# Binding a DUF4189 domain at a lysine-bearing loop

A lysine, flexible and positively charged, follows a glycine in a short loop between two strands of the target, a DUF4189 domain-containing protein from Burkholderiales. The site also takes in aromatic and basic strand residues, a loop of leucines and prolines, and an acidic stretch of helix.

Target sequence: MKLLSSLDRRLLPALALGGLLGLAGAQAAPAGDAGPQLIGRLGKVAYYLVPPEQATDRAWYDRAIASVCEASESCFVRFYTNSQGVTPTLPLPEAIEREPTVMFQRSIKHGGQLFRWSCRLARSNNPADCF

The starting design is a 94-residue minibinder: DDEDYEEFREELEEHLEEFIEELAKKLVKEGSAAKVMKIGDDEIQIGLTLRNGKIKLQFISTIDGNKEKIREDLKKFADDIEKKVAKLAKESSR

The predicted pose of the binder on its target:
């Protein structure tokens, strides 16, 4: 009687080893880019720093906006770089105020949303295309 | 649209007239002042810094478009505040 020929050896140890040796305590830091850094809020507007390497990356802004704005609520956000490395405060220091990158706003009352590049970054000279 | 901007501008001017004295006094005392003005569903935020008798203006608007019109109107207001600041500074030096 050979009950041990094939089935018992294949099924038991392979499944258990893979799942149990996972990094149970590993809280991996995000492997990608840094998220938006909140400077603060004035009125309805929230002000953020964007990492400088992401300043022109539309996809980064799409993710950042999704992370800080609730989809069914009004949301008014402005993004800046801080190339001079000054302490970010509100009202914005002149060094940061001069470095806008993106504005986003959604108004549920008026039923629309708006994304604009700063005129510093936009390729168009038309002022209606940038802020 | 120009008609929509004119309605907004009238409301903006009412807010600015209300706050001019307060802002001028704070500029004389502290060298800087800021104000958030709610206009309908929109908002204008202004920052003013006094340096060597001159006012430097910053602003943020939630209105899409008309940035140069808003800047021009706020610049006229900053000029009015400069006059108030000069008057207040002169009175305190007597």
């Amino acid at each position: 009687m050979k009950l041990l020929s094939s089935l018992d050896r294949r099924l038991l140890p392979a499944l258990a080893l893979g799942g149990l040796l996972g990094l149970a305590g590993a809280q991996a830091a995000p492997a990608g880019d840094a998220g938006p850094q909140l400077i603060g809020r004035l009125g309805k507007v929230a002000y953020y720093l964007v990492p400088p390497e992401q300043a022109t990356d539309r996809a980064w802004y799409d993710r950042a906006i999704a992370s800080v704005c609730e989809a069914s609520e009004s949301c008014f956000v402005r993004f800046y770089t801080n190339s001079q490395g000054v302490t970010p405060t509100l009202p914005l220091p002149e060094a940061i105020e001069r470095e806008p990158t993106v504005m986003f706003q959604r108004s549920i009352k008026h039923g629309g949303q708006l994304f604009r590049w700063s005129c510093r970054l936009a390729r168009s000279n038309n002022p209606a295309d940038c802020f | 649209d120009d008609e929509d901007y004119e309605e907004f501008r009238e409301e903006l001017e009412e807010h600015l007239e209300e706050f001019i004295e307060e802002l001028a006094k704070k500029l004389v005392k502290e060298g800087s002042a800021a104000k958030v003005m709610k206009i309908g569903d929109d908002e204008i935020q202004i920052g003013l810094t006094l340096r060597n008798g001159k006012i430097k203006l910053q602003f943020i608007s939630t209105i899409d478009g008309n940035k140069e019109k808003i800047r021009e109107d706020l610049k006229k207001f900053a000029d009015d505040i400069e006059k108030k600041v000069a008057k207040l500074a002169k009175e305190s030096s007597r």

All structures and changes in binding described here come from computation, not measurement. Each design mutates the working design, the best binder so far, and is compared with it.

## E43H

Binder E43, on the second strand, rests against target G43 and that lysine, K44, and hydrogen-bonds to the K44 backbone. There is reason to expect that E43H weakens binding, and it is dropped. No reliable bound structure emerges. A rigid, largely neutral ring may be a poor stand-in for glutamate's flexible reach.

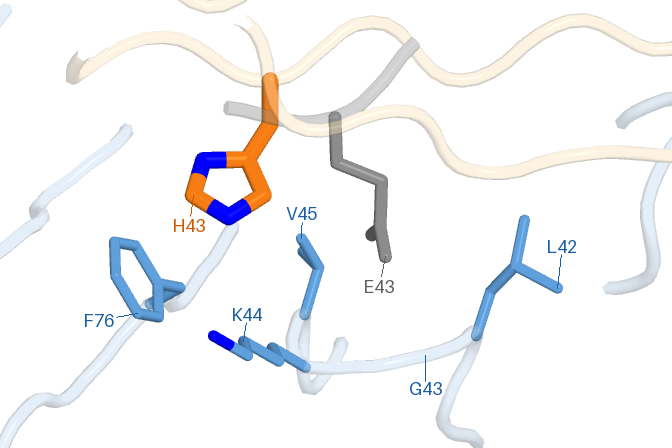
E43H near target G43 and K44, with the old side chain gray, the new one orange and target residues blue. Throughout, dashed lines are the polar contacts of just the one model drawn; some don't hold up in repeat predictions, and the text doesn't count them.

## Q58E

Binder Q58, on the third strand, lies against target E97. Predicted affinity after Q58E falls far below that of the working design, so glutamine stays. The variant cannot be placed with confidence. A new negative charge is plausibly repelled by target E94 and E97.

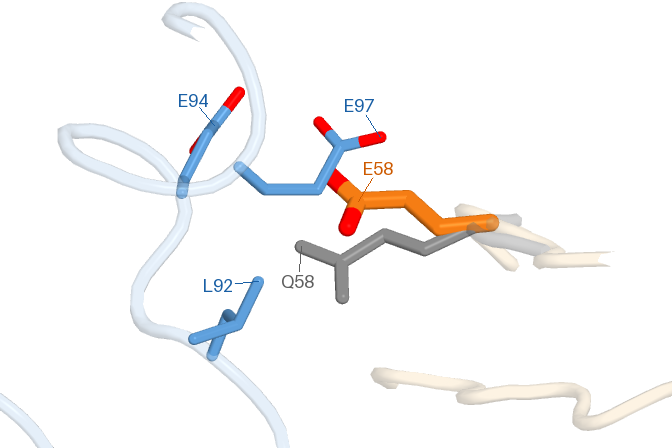
Q58E, laid onto the earlier pose, with target L92, E94 and E97.

## D4Q

Binder D4, in the first helix, has no consistent contact with the target. D4Q leaves a design predicted to bind more strongly, and it is carried forward. The glutamine only grazes target H110, while binder K56 loses its salt bridge to target E94 and binder D64 leaves target L114. These contacts do not explain the gain.

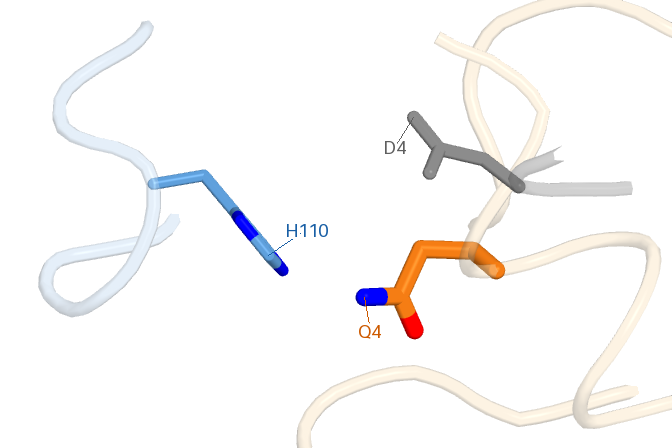
D4Q and target H110, with the old binder laid onto the new pose.

## D41K

Binder D41, in a loop, hydrogen-bonds through its backbone to target K44 and leans on target K109. The D41K change hurts predicted binding and is discarded. Both contacts survive, so the likely cost is electrostatic: a positive charge replaces a negative one beside the target's lysines.

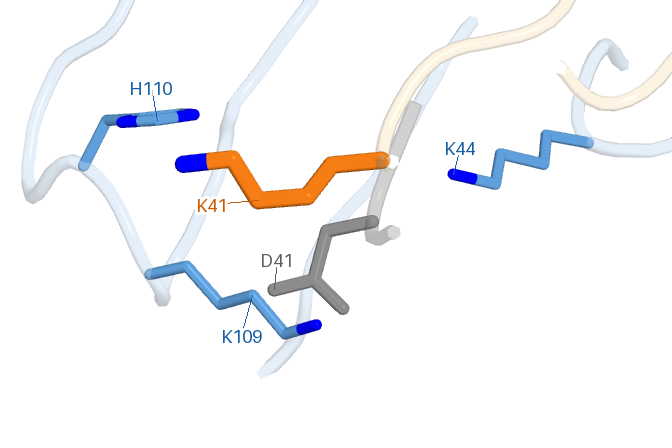
D41K with target K44, K109 and H110.

## E43R

Arginine replaces the binder glutamate that lies along target G43 and K44. For E43R the computed verdict is much weaker binding, and it is set aside. There is no trustworthy pose. Arginine is bulkier, cannot accept a hydrogen bond through its side chain, and probably repels K44.

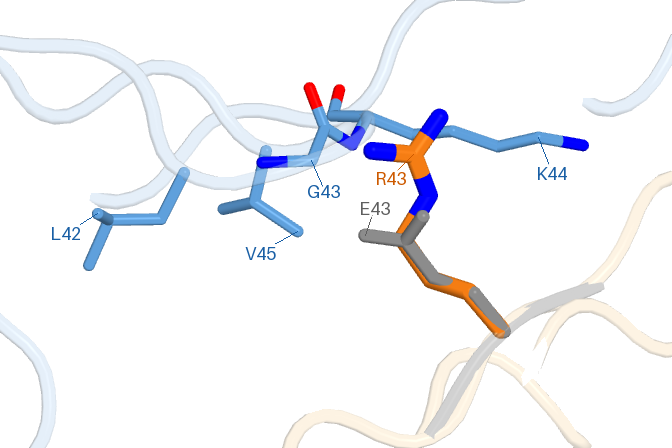
E43R, laid onto the earlier pose, with target L42, G43, K44 and V45.

## E43Q

Glutamine keeps the shape of binder E43, which bonds to the target K44 backbone, but removes its charge. With E43Q, the binder ends up binding worse in the model, so glutamate remains. The amide bonds to the backbones of target L42 and K44 and rests on G43, K44 and V45, and binder D41 gains a salt bridge to K44. A loss despite these contacts suggests that the negative charge itself matters.

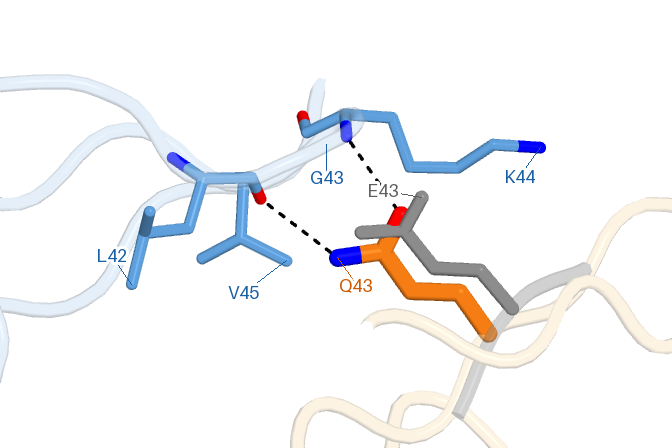
E43Q with target L42, G43, K44 and V45.

## D1S, K38D and Q58R

Binder D1, at the chain's start, and K38, on the first strand, make no lasting target contact. Binder Q58 now lies on target P91 and bonds to the L92 backbone. There is reason to expect that these mutations together strengthen binding, and all three enter the working design.

The pose shifts. Binder R58 forms a salt bridge with target E97, D38 brushes target K44, and S1 stays free. Binder K56 regains its bridge to target E94, and D41 bonds to target S74 and S107. Arginine suits the acidic helix, though no single mutation can be credited.

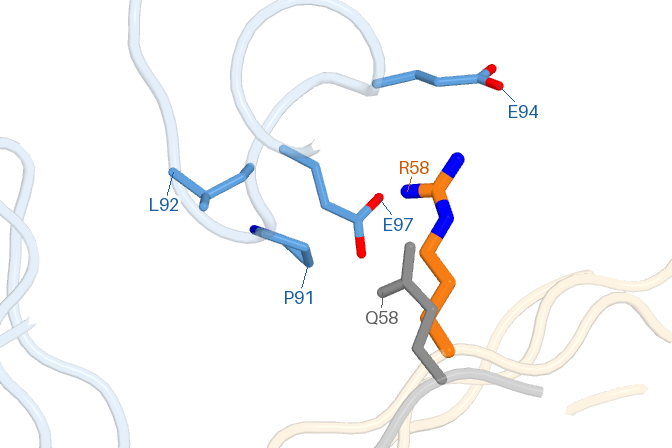
Q58R with target P91, L92, E94 and E97.

## A34S, T62D and I63E

Binder T62, in the loop after the third strand, sits on target F76 and bonds through its backbone to Q105. Binder A34, on the first strand, and loop residue I63 lack steady contacts. Computed affinity after these mutations stands far below that of the working design, and none is kept. The bound arrangement is uncertain. Pressing aspartate against an aromatic face could be costly, but the mutations' effects cannot be separated.

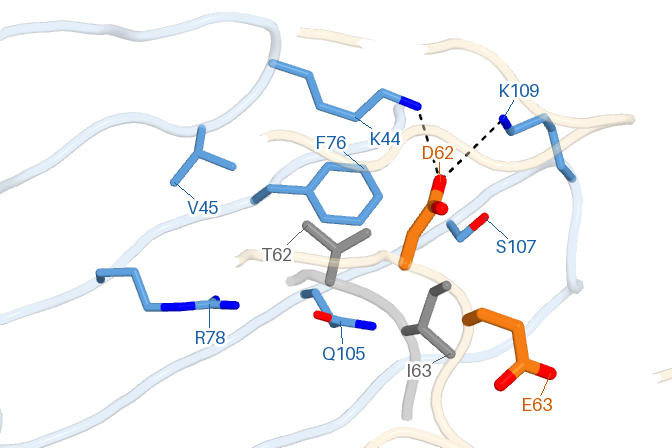
T62D and I63E with target residues including F76, R78 and Q105.

## D64P

Binder loop residue D64 currently touches target L114 and forms a salt bridge with R116. D64P leaves a binder predicted to be weaker, and it is rejected. Proline merely skims target Q105, and binder D41 loses its bonds to target K44 and S74. The missing charge pair and a stiffer loop may both contribute.

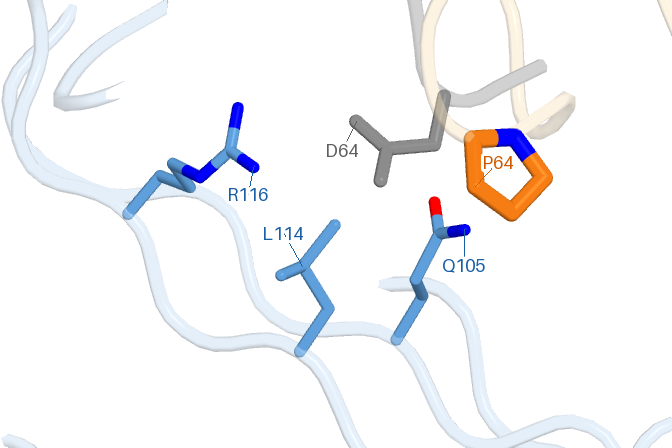
D64P with target Q105, L114 and R116.

## D42S, E43Q and D64N

Binder D42, on the second strand, lightly touches target K44, F76, Q105 and H110. Binder E43 holds the target K44 backbone, and D64 pairs with target R116. The combined change hurts predicted binding badly and is abandoned. No dependable pose results. Stripping three negative charges from a surface facing basic residues is a plausible cause, although each mutation's share is unknown.

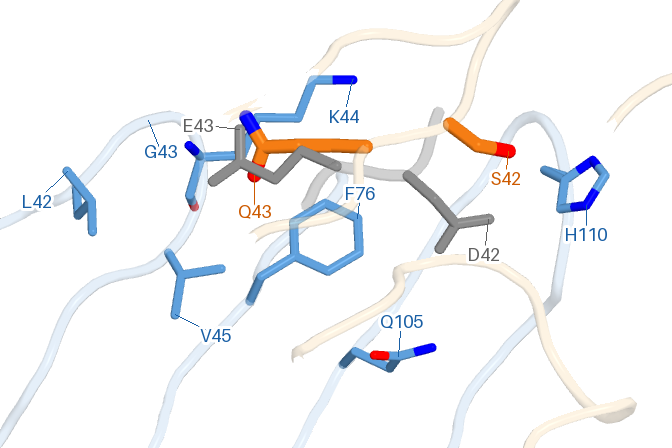
E43Q and D42S with target residues including G43, K44 and H110.

## A34G

Binder A34 makes no persistent contact from its place on the first strand. The computed call on A34G is better binding, and it joins the working design. Glycine only just reaches target L90, but binder S32 settles on target P91 and binder Q45 on L90, while D64 leaves target L114. The benefit may be indirect, through a closer fit of neighbouring residues to the target's hydrophobic loop.

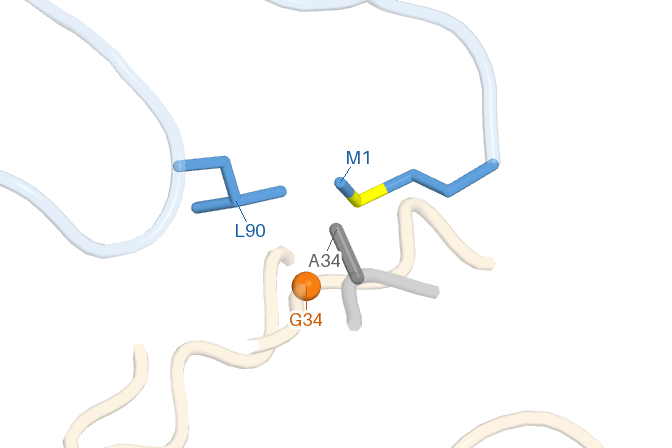
A34G with target M1 and L90.

## G34S

Serine puts a small polar side chain on binder G34, which grazes target L90. With G34S, the design is expected to bind worse, so glycine stays. Serine finds no steady partner, and the contacts of binder S32 and Q45 with target P91 and L90 disappear, although D64 regains target L114 and R116. Serine seems to disturb the fit to the hydrophobic loop without supplying a replacement.

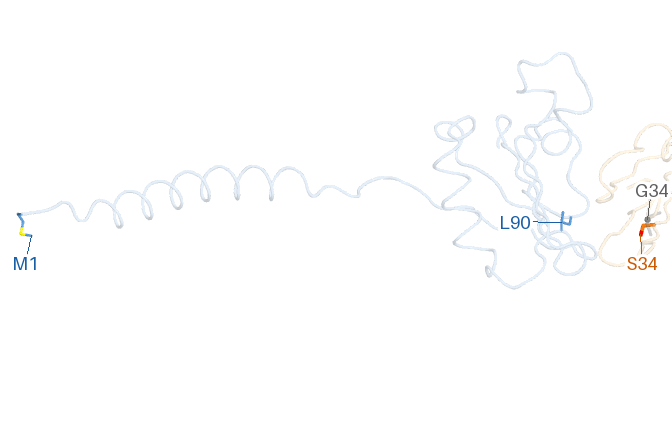
G34S with target M1 and L90.

## G34V

Valine puts a branched, nonpolar side chain at the same binder position beside target L90. There is reason to expect that G34V leaves binding about unchanged, and the working design keeps glycine. The same neighbouring contacts vanish, but valine itself packs against target L42 and P91. This apparently repays the loss, so small size is not the only solution here.

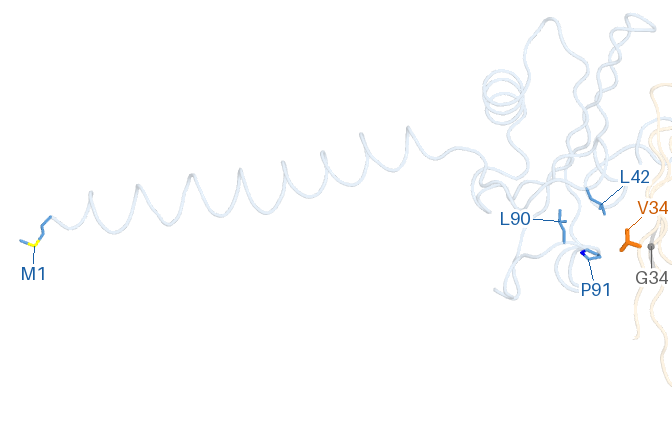
G34V with target M1, L42, L90 and P91.

## A33L, D41Y and T49V

Binder A33, on the first strand, brushes target L90 and P91, and T49, on the second, brushes P91. Binder D41 bonds to target K44, S74 and S107 and leans on K109. Predicted affinity after these mutations lies far below that of the working design, and they are dropped. The complex cannot be modelled confidently. Tyrosine may disrupt the aspartate's polar network, but the other mutations could also be responsible.

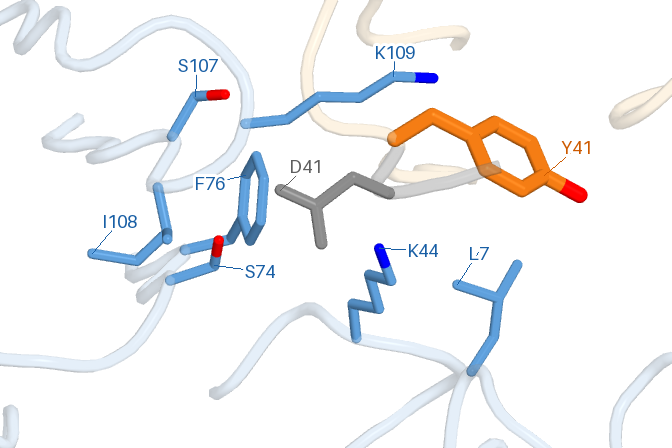
D41Y with target residues including K44, S74, S107 and K109.

## Q45T

Binder Q45, on the second strand, bonds to target Y47 and the L42 backbone and lies against L42, V45 and L90. Q45T leaves a stronger predicted binder and is adopted. Threonine gives up those hydrogen bonds and nestles against target L42 and L92.

Binder R58 trades its salt bridge with target E97 for a bond to the L92 backbone. The binder F59 backbone bonds to target E97, and I60 meets target L92. A shorter, strand-favoring side chain probably lets the sheet sit more snugly on these leucines.

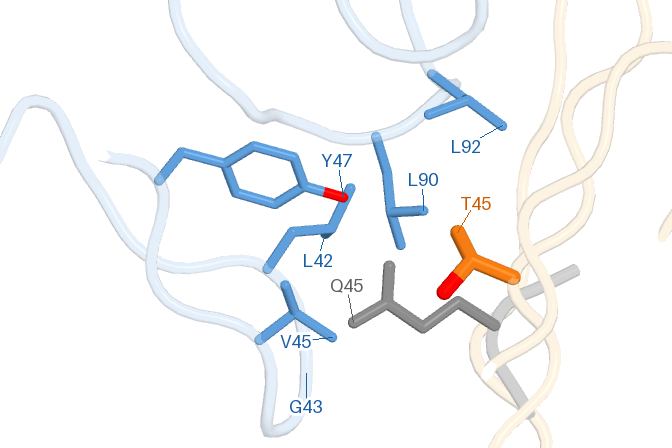
Q45T with target residues including L42, Y47, L90 and L92.

## G34H, R58T and D64G

Binder G34 skims target L90 and P91. Binder R58 bonds to the target L92 backbone and lies along E94 and E97, while D64 engages target L114 and R116. The combined change is predicted to hurt binding greatly and is not kept.

The pose moves. Histidine rests on target P91, threonine hardly reaches arginine's former partners, and glycine has no stable contact. Binder F59 gains hydrophobic contacts, but D41 loses target K44, S107 and K109. Removing charged side chains from both flanks may explain the drop, though no mutation is isolated.

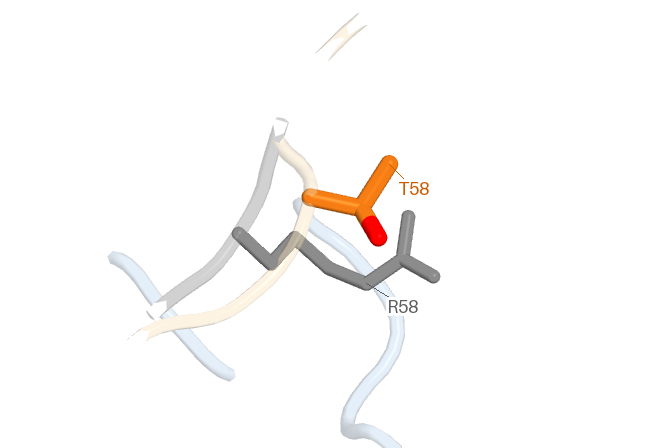
R58T with the old binder laid onto the new pose, where no target residue is close enough to be drawn.

## E43D

Aspartate keeps the charge of binder E43, which lies on target G43 and K44, but is one carbon shorter. The computed verdict on E43D is far weaker binding, so glutamate is retained. Aspartate still bonds to the target K44 backbone but no longer rests on G43. Binder D41 loses its bond to K44 and S32 leaves target P91, while binder D38 and R58 gain salt bridges. Reach appears to matter as well as charge.

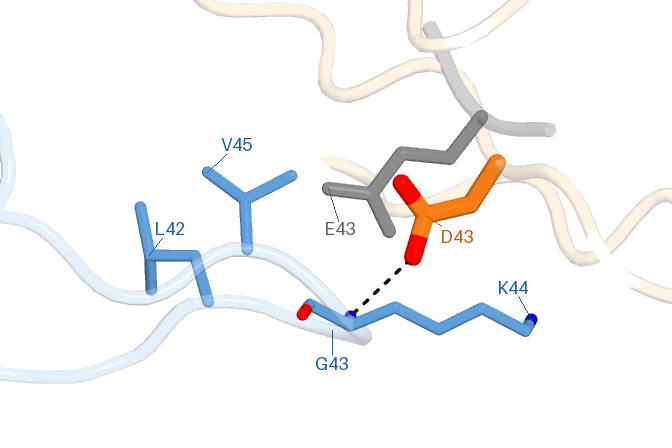
E43D with target L42, G43, K44 and V45.

## The final design and the site's preferences

The best design overall carries D1S, D4Q, A34G, K38D, Q45T and Q58R. It is predicted to bind far better than the start, with a confidently modelled interface.

Final sequence: SDEQYEEFREELEEHLEEFIEELAKKLVKEGSAGKVMDIGDDEITIGLTLRNGKIKLRFISTIDGNKEKIREDLKKFADDIEKKVAKLAKESSR

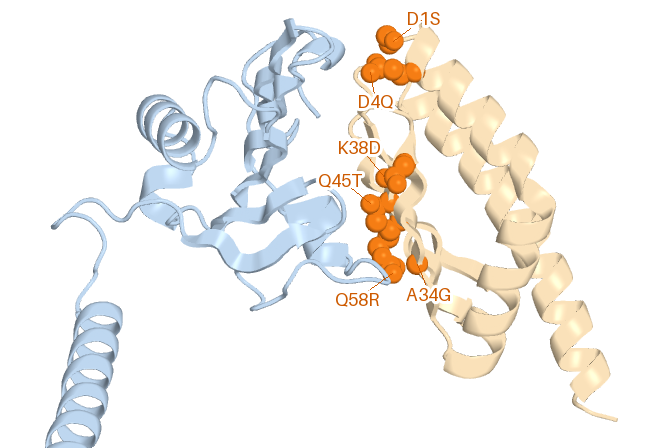
The final complex, with the target pale blue, the binder pale orange and side chains that differ from the start as orange spheres.

The predictions favor acidic binder residues opposite the target's basic ones. Binder position 43, beside target G43 and K44, calls for glutamate's charge and length together, since histidine, arginine, glutamine and aspartate all fare worse. Aspartate is preferred to lysine at binder position 41, near target K44 and K109, and to proline at 64, opposite target R116.

At the target's acidic helix the preference reverses. The predictions disfavor glutamate at binder position 58 and are consistent with a long, positive arginine, although it arrives only alongside other mutations.

Against the target's leucines and P91, they favor close nonpolar fit: threonine at binder position 45, and glycine or valine rather than serine at 34. The binder backbone from F59 to T62 also bonds to target E97, R78 and Q105, with I60 resting on target L92 and I96, and T62 on F76. The computed results argue for preserving this framework, avoiding like charges across the interface, and not assuming that extra hydrogen bonds mean tighter binding.